# Designing a minibinder against a lambda phage CII family protein

The target is a lambda phage CII family protein from Escherichia, possibly a single domain of it.

Target sequence: MSQTSYSKLSQRDIDRAETDLLINLSALTQRGLAKMIGCHESKISRTDWRFIASVLCAFGMASDISPI

Starting binder sequence: PSLKQQLIMKLMQYLIQGEDEGLRGIVKEISEAMTPDALASAFNSLKELRDAETDPADVRALEIMIEVVAKEMARKAAEQALNNN

The predicted pose of the binder on its target:
Amino acid sequence: MSQTSYSKLSQRDIDRAETDLLINLSALTQRGLAKMIGCHESKISRTDWRFIASVLCAFGMASDISPI
Amino acid sequence: PSLKQQLIMKLMQYLIQGEDEGLRGIVKEISEAMTPDALASAFNSLKELRDAETDPADVRALEIMIEVVAKEMARKAAEQALNNN
Repeated sequence: MSQTSYSKLSQRDIDRAETDLLINLSALTQRGLAKMIGCHESKISRTDWRFIASVLCAFGMASDISPI
Repeated sequence: PSLKQQLIMKLMQYLIQGEDEGLRGIVKEISEAMTPDALASAFNSLKELRDAETDPADVRALEIMIEVVAKEMARKAAEQALNNN
């Protein structure tokens, strides 16, 4: 049995957080981020950014002072 | 770097390289800075994410974060009980 409607997590908030992460990624270049982590660029491009966004939303970190 | 930036980096490091220690550390630091009510909300949200996830690596990351959050919730609850006396 699945329930879909009782979460305080909003899909709209997660969509917005994912968009903000992707905008921030373009500012940091995938190569730069790969160097900071110590991995190949292909691992950055395959990252599940929506999952990371959902975790940020869970901690109430999705809607900080992000520029747009 | 901000706590948000550190969480993103440490979560990525866990997902890419399997680095548990960094993820546990940043989640503990974030949890310490949160109010008990905010922390309870995060705990419930993380469990909801875990229950919906199908990727084993994402589930494992959520389980790590849930464990750390739960430990800090217990610590804050004990601290509140002492302050109410």

All structures and binding outcomes described here come from computation rather than measurement.

## 1. D58E

What happens when D58E lengthens an acidic side chain on the binder's fourth helix by one carbon?

Prediction: The variant ranks better than the start and becomes the parent sequence. Glu58 keeps the contact with target Phe51 and now also rests against target Asp48, while binder Ala61 loses Phe51. Both acids sit near the negative charge of Asp48, so relief of repulsion is an unlikely explanation; a closer fit may contribute.

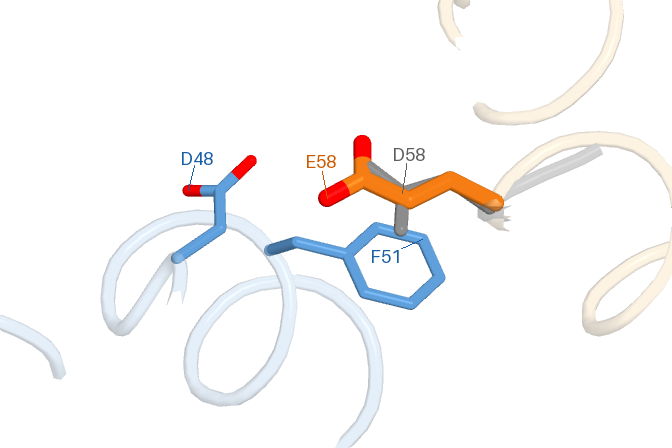
D58E, with the old side chain in gray, the new one in orange, and target Asp48 and Phe51 in blue. In every panel, a dashed line is a polar contact in that particular model; the text follows the consensus of the predictions, so the two can differ.

## 2. Q13F and Q17F

How do aromatic rings compare with amides when Q13F and Q17F enter the first helix?

Prediction: This pair ranks worse than the parent sequence. Both glutamines touch target Ile37, and Gln17 hydrogen-bonds to its backbone. Phe13 instead meets target Met36, and Phe17 target Lys43, while binder Met12 loses target Trp49. The missing hydrogen bond may matter, although the edits are not separated.

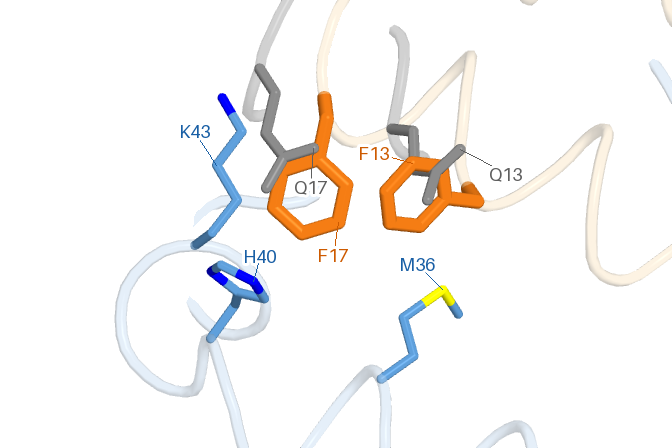
Q13F and Q17F near target Met36, His40 and Lys43, with the old binder laid onto the new pose.

## 3. I16E and E48M

What follows when I16E adds a charge to the first helix and E48M removes one from the third?

Prediction: The result ranks worse. Ile16 lies against target Cys39 and Lys43; Glu16 forms a salt bridge with Lys43 but loses Cys39. Met48 reaches target Ser7, where Glu48 only grazes target Leu9. The ion pair may not repay the loss of hydrophobic packing.

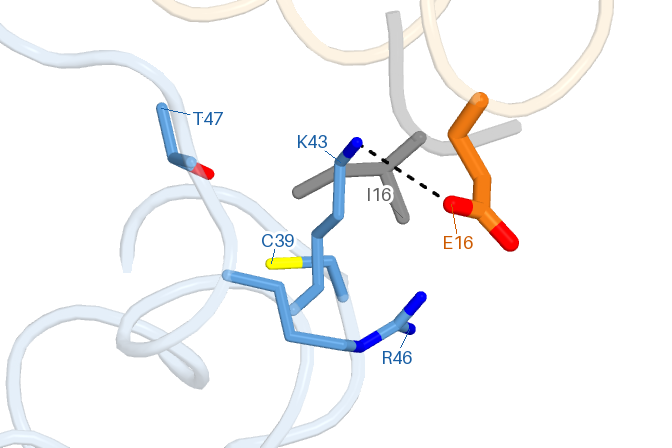
I16E beside target Cys39, Lys43, Arg46 and Thr47.

## 4. L7I and L46P

How does the binder respond to replacing two leucines through L7I and L46P?

Prediction: It ranks worse. Binder position 7 shifts from target Phe59 to Met61, and binder Ile30 also loses Phe59, although Met65 gains it. Pro46 retains the leucine's contacts with target Ala58 and Phe59. Proline lacks the backbone hydrogen that a helix needs, so strain in the third helix is a plausible cause.

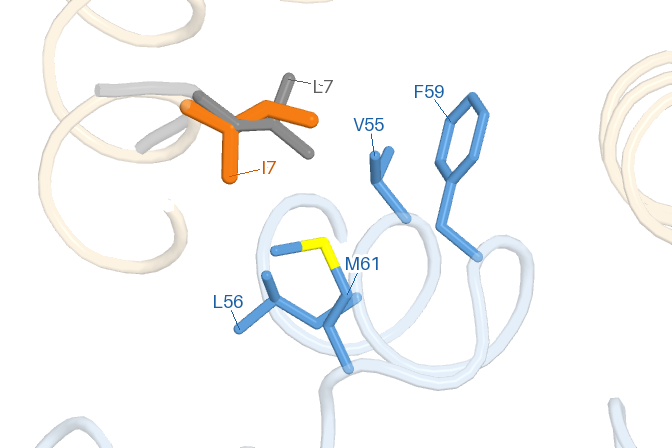
L7I among target Val55, Leu56, Phe59 and Met61.

## 5. E58R

Does reversing a charge with E58R matter next to target Asp48?

Prediction: The ranking is about the same, and the parent sequence keeps Glu58. Arg58 turns a like-charge pairing into a salt bridge with Asp48 and still touches target Phe51. Charge seems to count for little here, perhaps because water screens it.

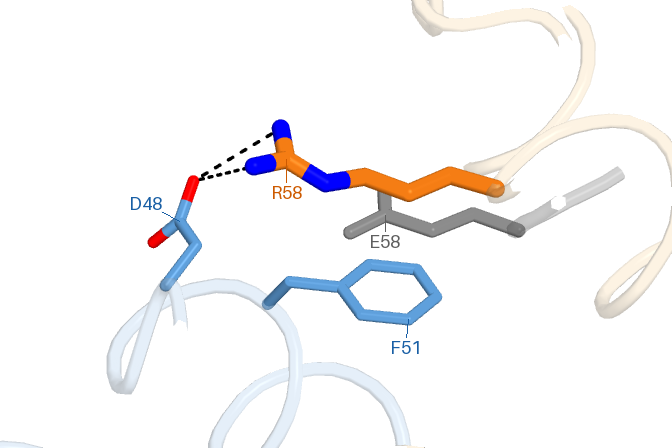
E58R with target Asp48 and Phe51.

## 6. Q17D

What does Q17D do by putting a short acid in place of a longer amide?

Prediction: This edit ranks worse. Gln17 touches target Ile37 and hydrogen-bonds to its backbone, whereas Asp17 holds no lasting contact with the target. Aspartate has less reach and no side-chain hydrogen to donate, which probably contributes. Binder Lys4 also loses its packing against target Asp64.

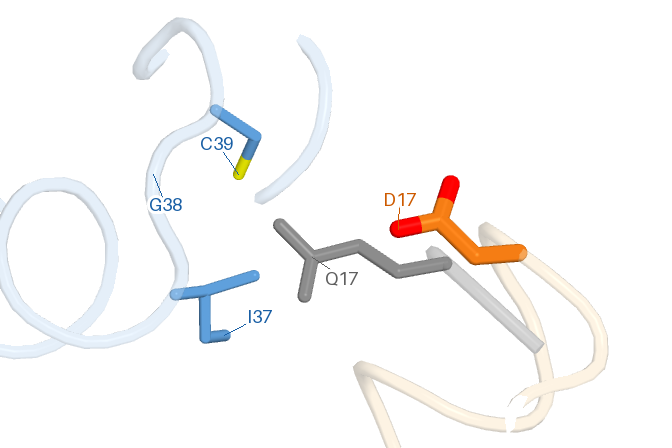
Q17D near target Ile37, Gly38 and Cys39.

## 7. K4Q and L7R

What if K4Q and L7R move a positive charge one turn along the first helix?

Prediction: The variant ranks better, and both edits join the parent sequence. Lys4 touches target Leu56, Met61 and Asp64, with hydrogen bonds to the backbone of the last two; Gln4 keeps only packing against Asp64. Leu7 rests on target Phe59, while Arg7 merely brushes Met61. These diminished contacts do not explain the gain.

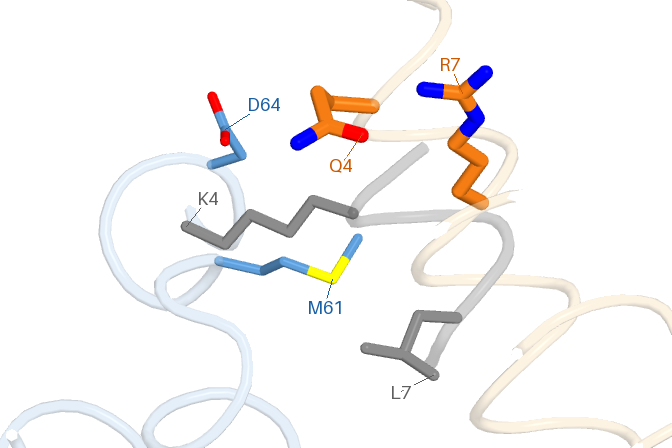
K4Q and L7R near target Met61 and Asp64, with the old binder superimposed on the new pose.

## 8. Q4K and Q17F

How does restoring lysine with Q4K combine with Q17F?

Prediction: Together they rank worse. Either residue at binder position 4 touches target Asp64. Phe17 contacts target Ile37 and Lys43, but its ring cannot supply glutamine's hydrogen bond to the Ile37 backbone. This agrees with variants 2 and 6 in suggesting a preference for Gln17, though Q4K may share the cost.

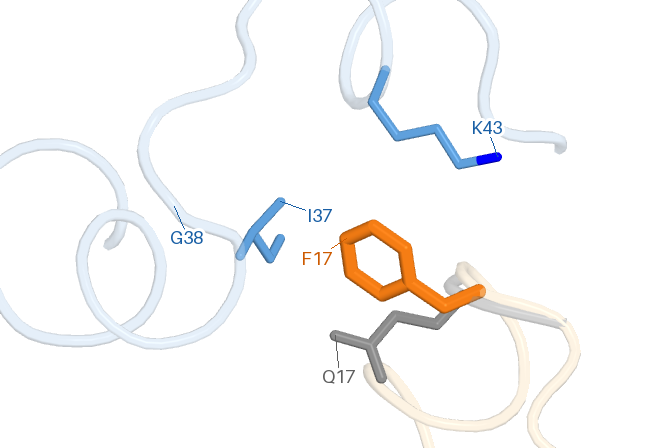
Q17F beside target Ile37, Gly38 and Lys43.

## 9. I16L and E48Q

How much difference do two conservative edits, I16L and E48Q, make?

Prediction: The variant ranks far worse. In the parent sequence, Ile16 now nestles among target Lys43, Ile44, Thr47, Trp49 and Ile52. Leu16 packs only against target Ile37 and Thr47, with a backbone hydrogen bond to Lys43. Gln48 meanwhile loses glutamate's hydrogen bond to target Ser7. Leucine branches farther from the backbone than isoleucine and may fit the site less well, but either edit could contribute.

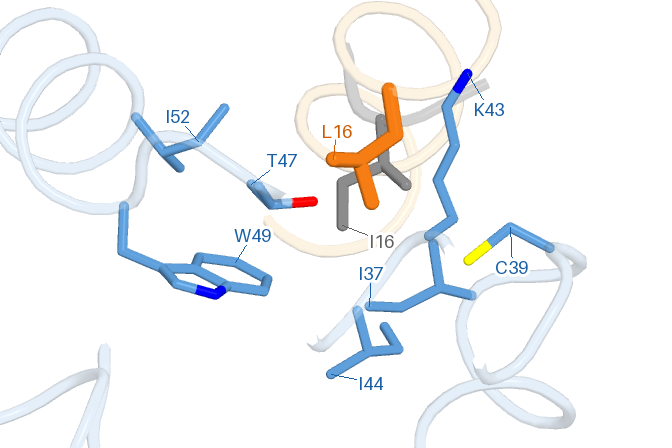
I16L amid target Ile37, Lys43, Ile44, Thr47, Trp49 and Ile52.

## 10. Q5V and I30Y

What comes of a smaller side chain in the first helix, Q5V, and a larger one in the second, I30Y?

Prediction: The combination ranks worse. Val5 gives up glutamine's faint contacts with target Asp64 and Pro67. Ile30 spans target Phe59 and Met61, while Tyr30 keeps only Met61, suggesting that the ring fits this patch poorly. The share of each edit is unknown.

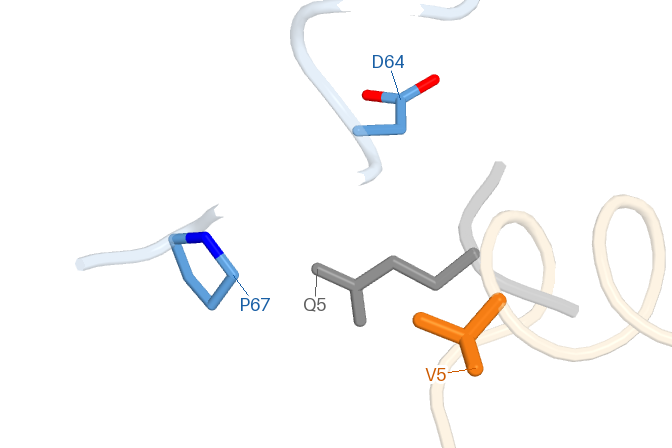
Q5V near target Asp64 and Pro67.

## 11. E48Y and E58K

What is the effect of exchanging two acids through E48Y and E58K?

Prediction: The variant ranks about level with the parent sequence, and neither edit is kept. Tyr48 loses the hydrogen bond to target Ser7 and finds no stable partner. Lys58 gains a salt bridge with target Asp48 and retains target Phe51. The effects could cancel, though variant 5 suggests both may be small.

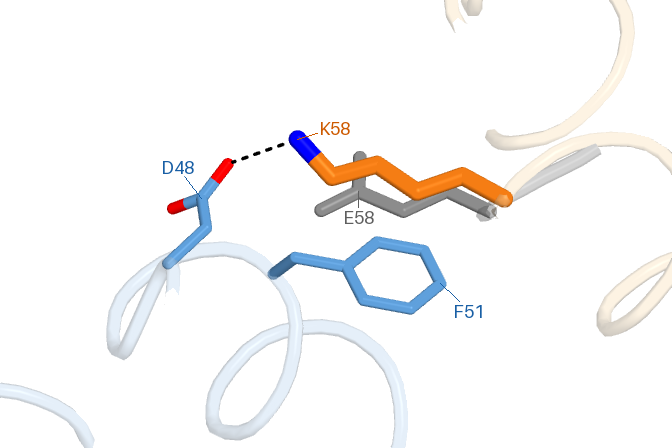
E58K alongside target Asp48 and Phe51.

## 12. I16L and L49Y

How does I16L fare when paired with L49Y in the third helix?

Prediction: This variant ranks worse. Leu16 touches target Ile37, Thr47 and Ile52 but lacks isoleucine's packing with Lys43, Ile44 and Trp49. Tyr49 keeps target Ser54 and trades target Leu9 for Tyr6 and Ile14; binder Ser45 loses Leu9 too. Shape at position 16 is again a likely factor, although I16L is not isolated.

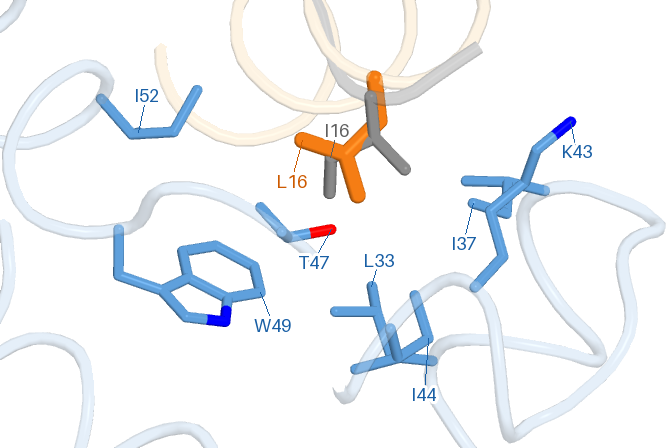
I16L with target Ile37, Lys43, Ile44, Thr47, Trp49 and Ile52.

## 13. V27Y

What happens when V27Y places an aromatic ring on the second helix, facing target Phe59?

Prediction: The edit ranks worse. Valine and tyrosine both touch Phe59, so the added bulk brings no new partner. Elsewhere, binder Leu15 loses target Val55 and binder Ile16 loses target Trp49, hinting that the ring disturbs how the first helix sits.

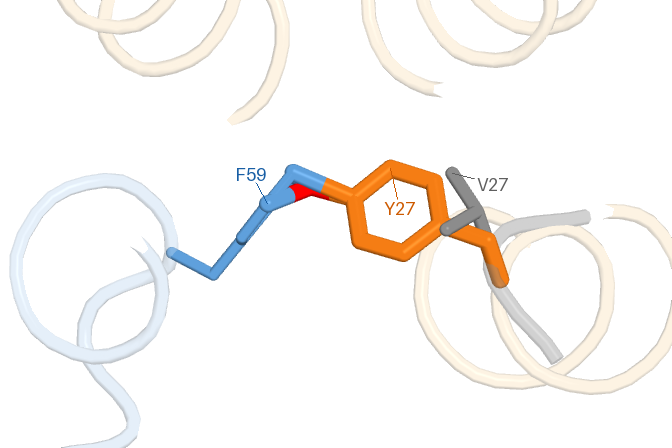
V27Y next to target Phe59.

## 14. Q4Y and I16D

Where do Q4Y and I16D, near opposite ends of the first helix, leave the design?

Prediction: It ranks far worse. Tyr4 touches target Asp64 just as glutamine does. Asp16, however, gives up isoleucine's whole cluster of partners and only skims target Thr47, while binder Gln17 loses its packing on target Ile37. A short, charged side chain is costly to bury, making I16D the likelier cause.

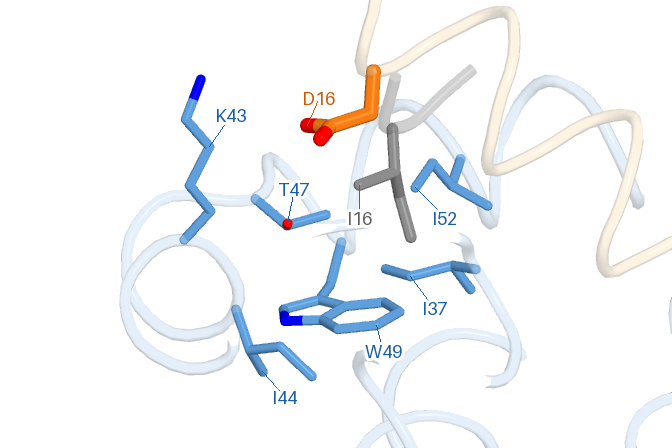
I16D among target Ile37, Lys43, Ile44, Thr47, Trp49 and Ile52.

## 15. L15W and S45N

Does enlarging residues in the first and third helices with L15W and S45N change the ranking?

Prediction: It stays about the same, so the parent sequence stands. Trp15 contacts target Phe51 and Ile52 in place of Val55. Asn45 keeps serine's contacts with target Leu9 and Ala58 and adds hydrogen bonds to the target backbone at Ser7 and Ala58. The added contacts bring no evident advantage.

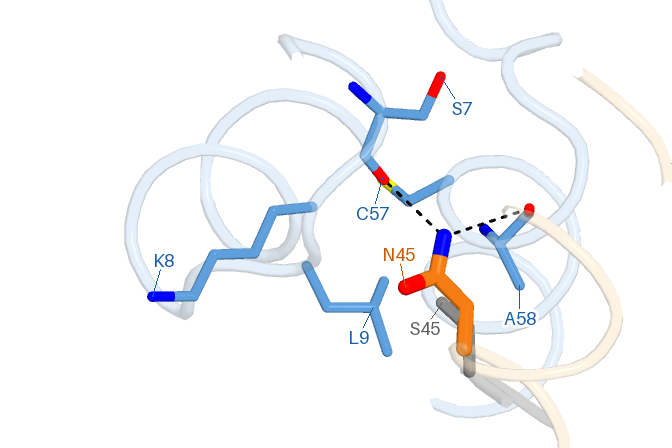
S45N near target Ser7, Leu9 and Ala58.

## 16. S41I and E58V

What do two branched hydrophobic residues, introduced by S41I and E58V, contribute?

Prediction: The ranking is essentially unchanged, and neither edit carries forward. Ile41, in the third helix, settles against target Ser7 and Lys8, which serine hardly reaches. Val58 leaves target Asp48 but keeps Phe51, consistent with a tolerant position.

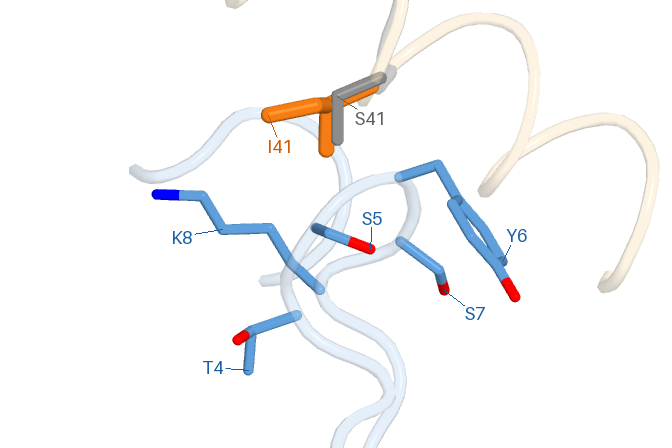
S41I beside target Tyr6, Ser7 and Lys8.

## 17. Q13G and E48I

What results when Q13G removes a side chain and E48I makes another hydrophobic?

Prediction: The pair ranks better and enters the parent sequence. Ile48 exchanges the hydrogen bond to target Ser7 for packing against target Leu9. Gly13 retains only a trace of glutamine's contact with target Ile37, and binder Ile16 loses target Trp49. The nonpolar contact with Leu9 may be the benefit, but neither edit is tested alone.

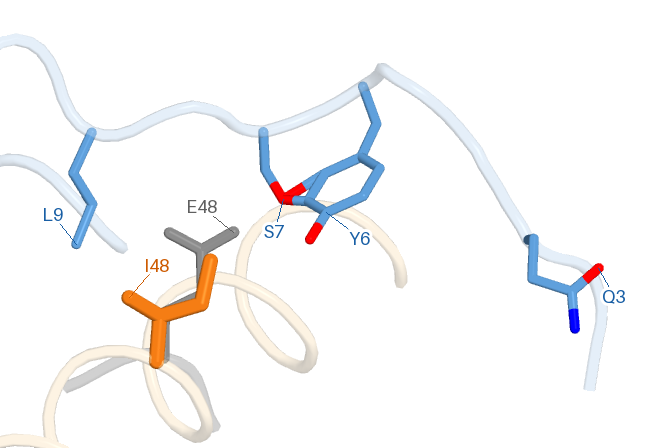
E48I with target Gln3, Tyr6, Ser7 and Leu9.

## 18. E58F

How does E58F fare, setting a ring beside target Phe51?

Prediction: The variant ranks about even with the parent sequence, which retains Glu58. Phe58 touches target Asp48 and Phe51, as glutamate does, without the like charge. Once more, removing that apparent repulsion makes little difference.

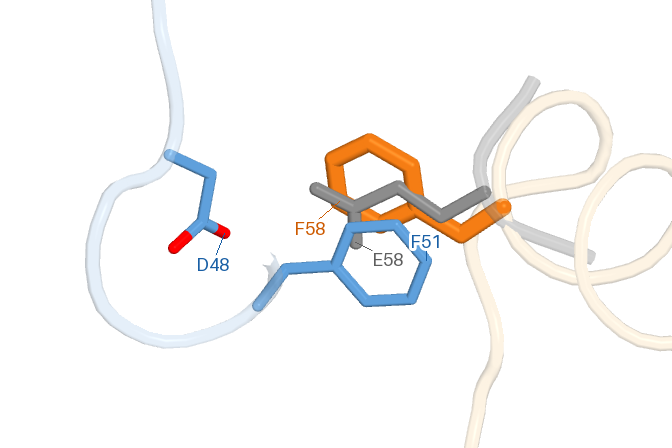
E58F beside target Asp48 and Phe51.

## What the target wants from a binder

The best design overall is variant 17, which carries K4Q, L7R, Q13G, E48I and D58E. It ranks far better than the start, and its interface is predicted with confidence.

Final binder sequence: PSLQQQRIMKLMGYLIQGEDEGLRGIVKEISEAMTPDALASAFNSLKILRDAETDPAEVRALEIMIEVVAKEMARKAAEQALNNN

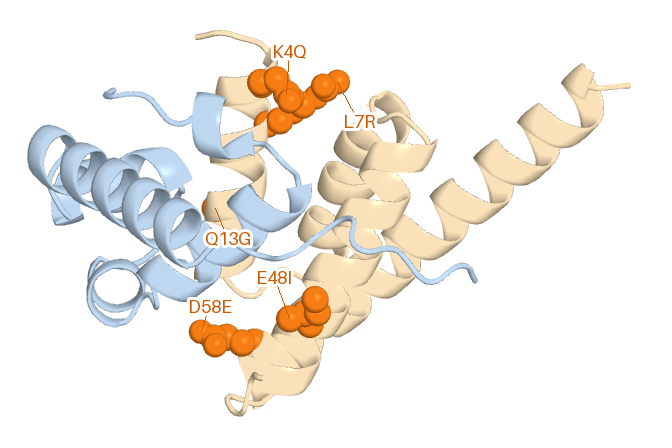
The final complex, with the target in pale blue, the binder in pale orange, and side chains that differ from the start as orange spheres.

The predictions favor a largely hydrophobic interface with closely fitted side chains. On the binder's first helix, Ile8 meets target Leu56 and Met61, Met12 meets target Trp49 and Ile52, and Ile16 sits among target Lys43, Ile44, Thr47 and Ile52. Isoleucine appears preferred at position 16: every replacement ranks worse or far worse, though each comes with a second edit. Position 17 favors glutamine near target Ile37, even though its hydrogen bond is absent from the final model.

Target Phe59 is surrounded by binder Val27, Ile30, Met34, Ala42, Leu46 and Val69, and the predictions favor keeping these nonpolar and free of rings. They also favor Gln4 with Arg7, and Gly13 with Ile48, each supported only as a pair. Binder position 58, against target Phe51, prefers glutamate to aspartate but accepts basic and hydrophobic residues about as well as glutamate.

The modelled results argue against acids at binder positions 16 and 17, leucine at 16, aromatic rings at 17, 27 and 30, and proline at 46, with only Q17D and V27Y tested singly. An added salt bridge or hydrogen bond is no guarantee of stronger predicted binding, and preserving the fit around binder Ile16 and target Phe59 appears to matter more.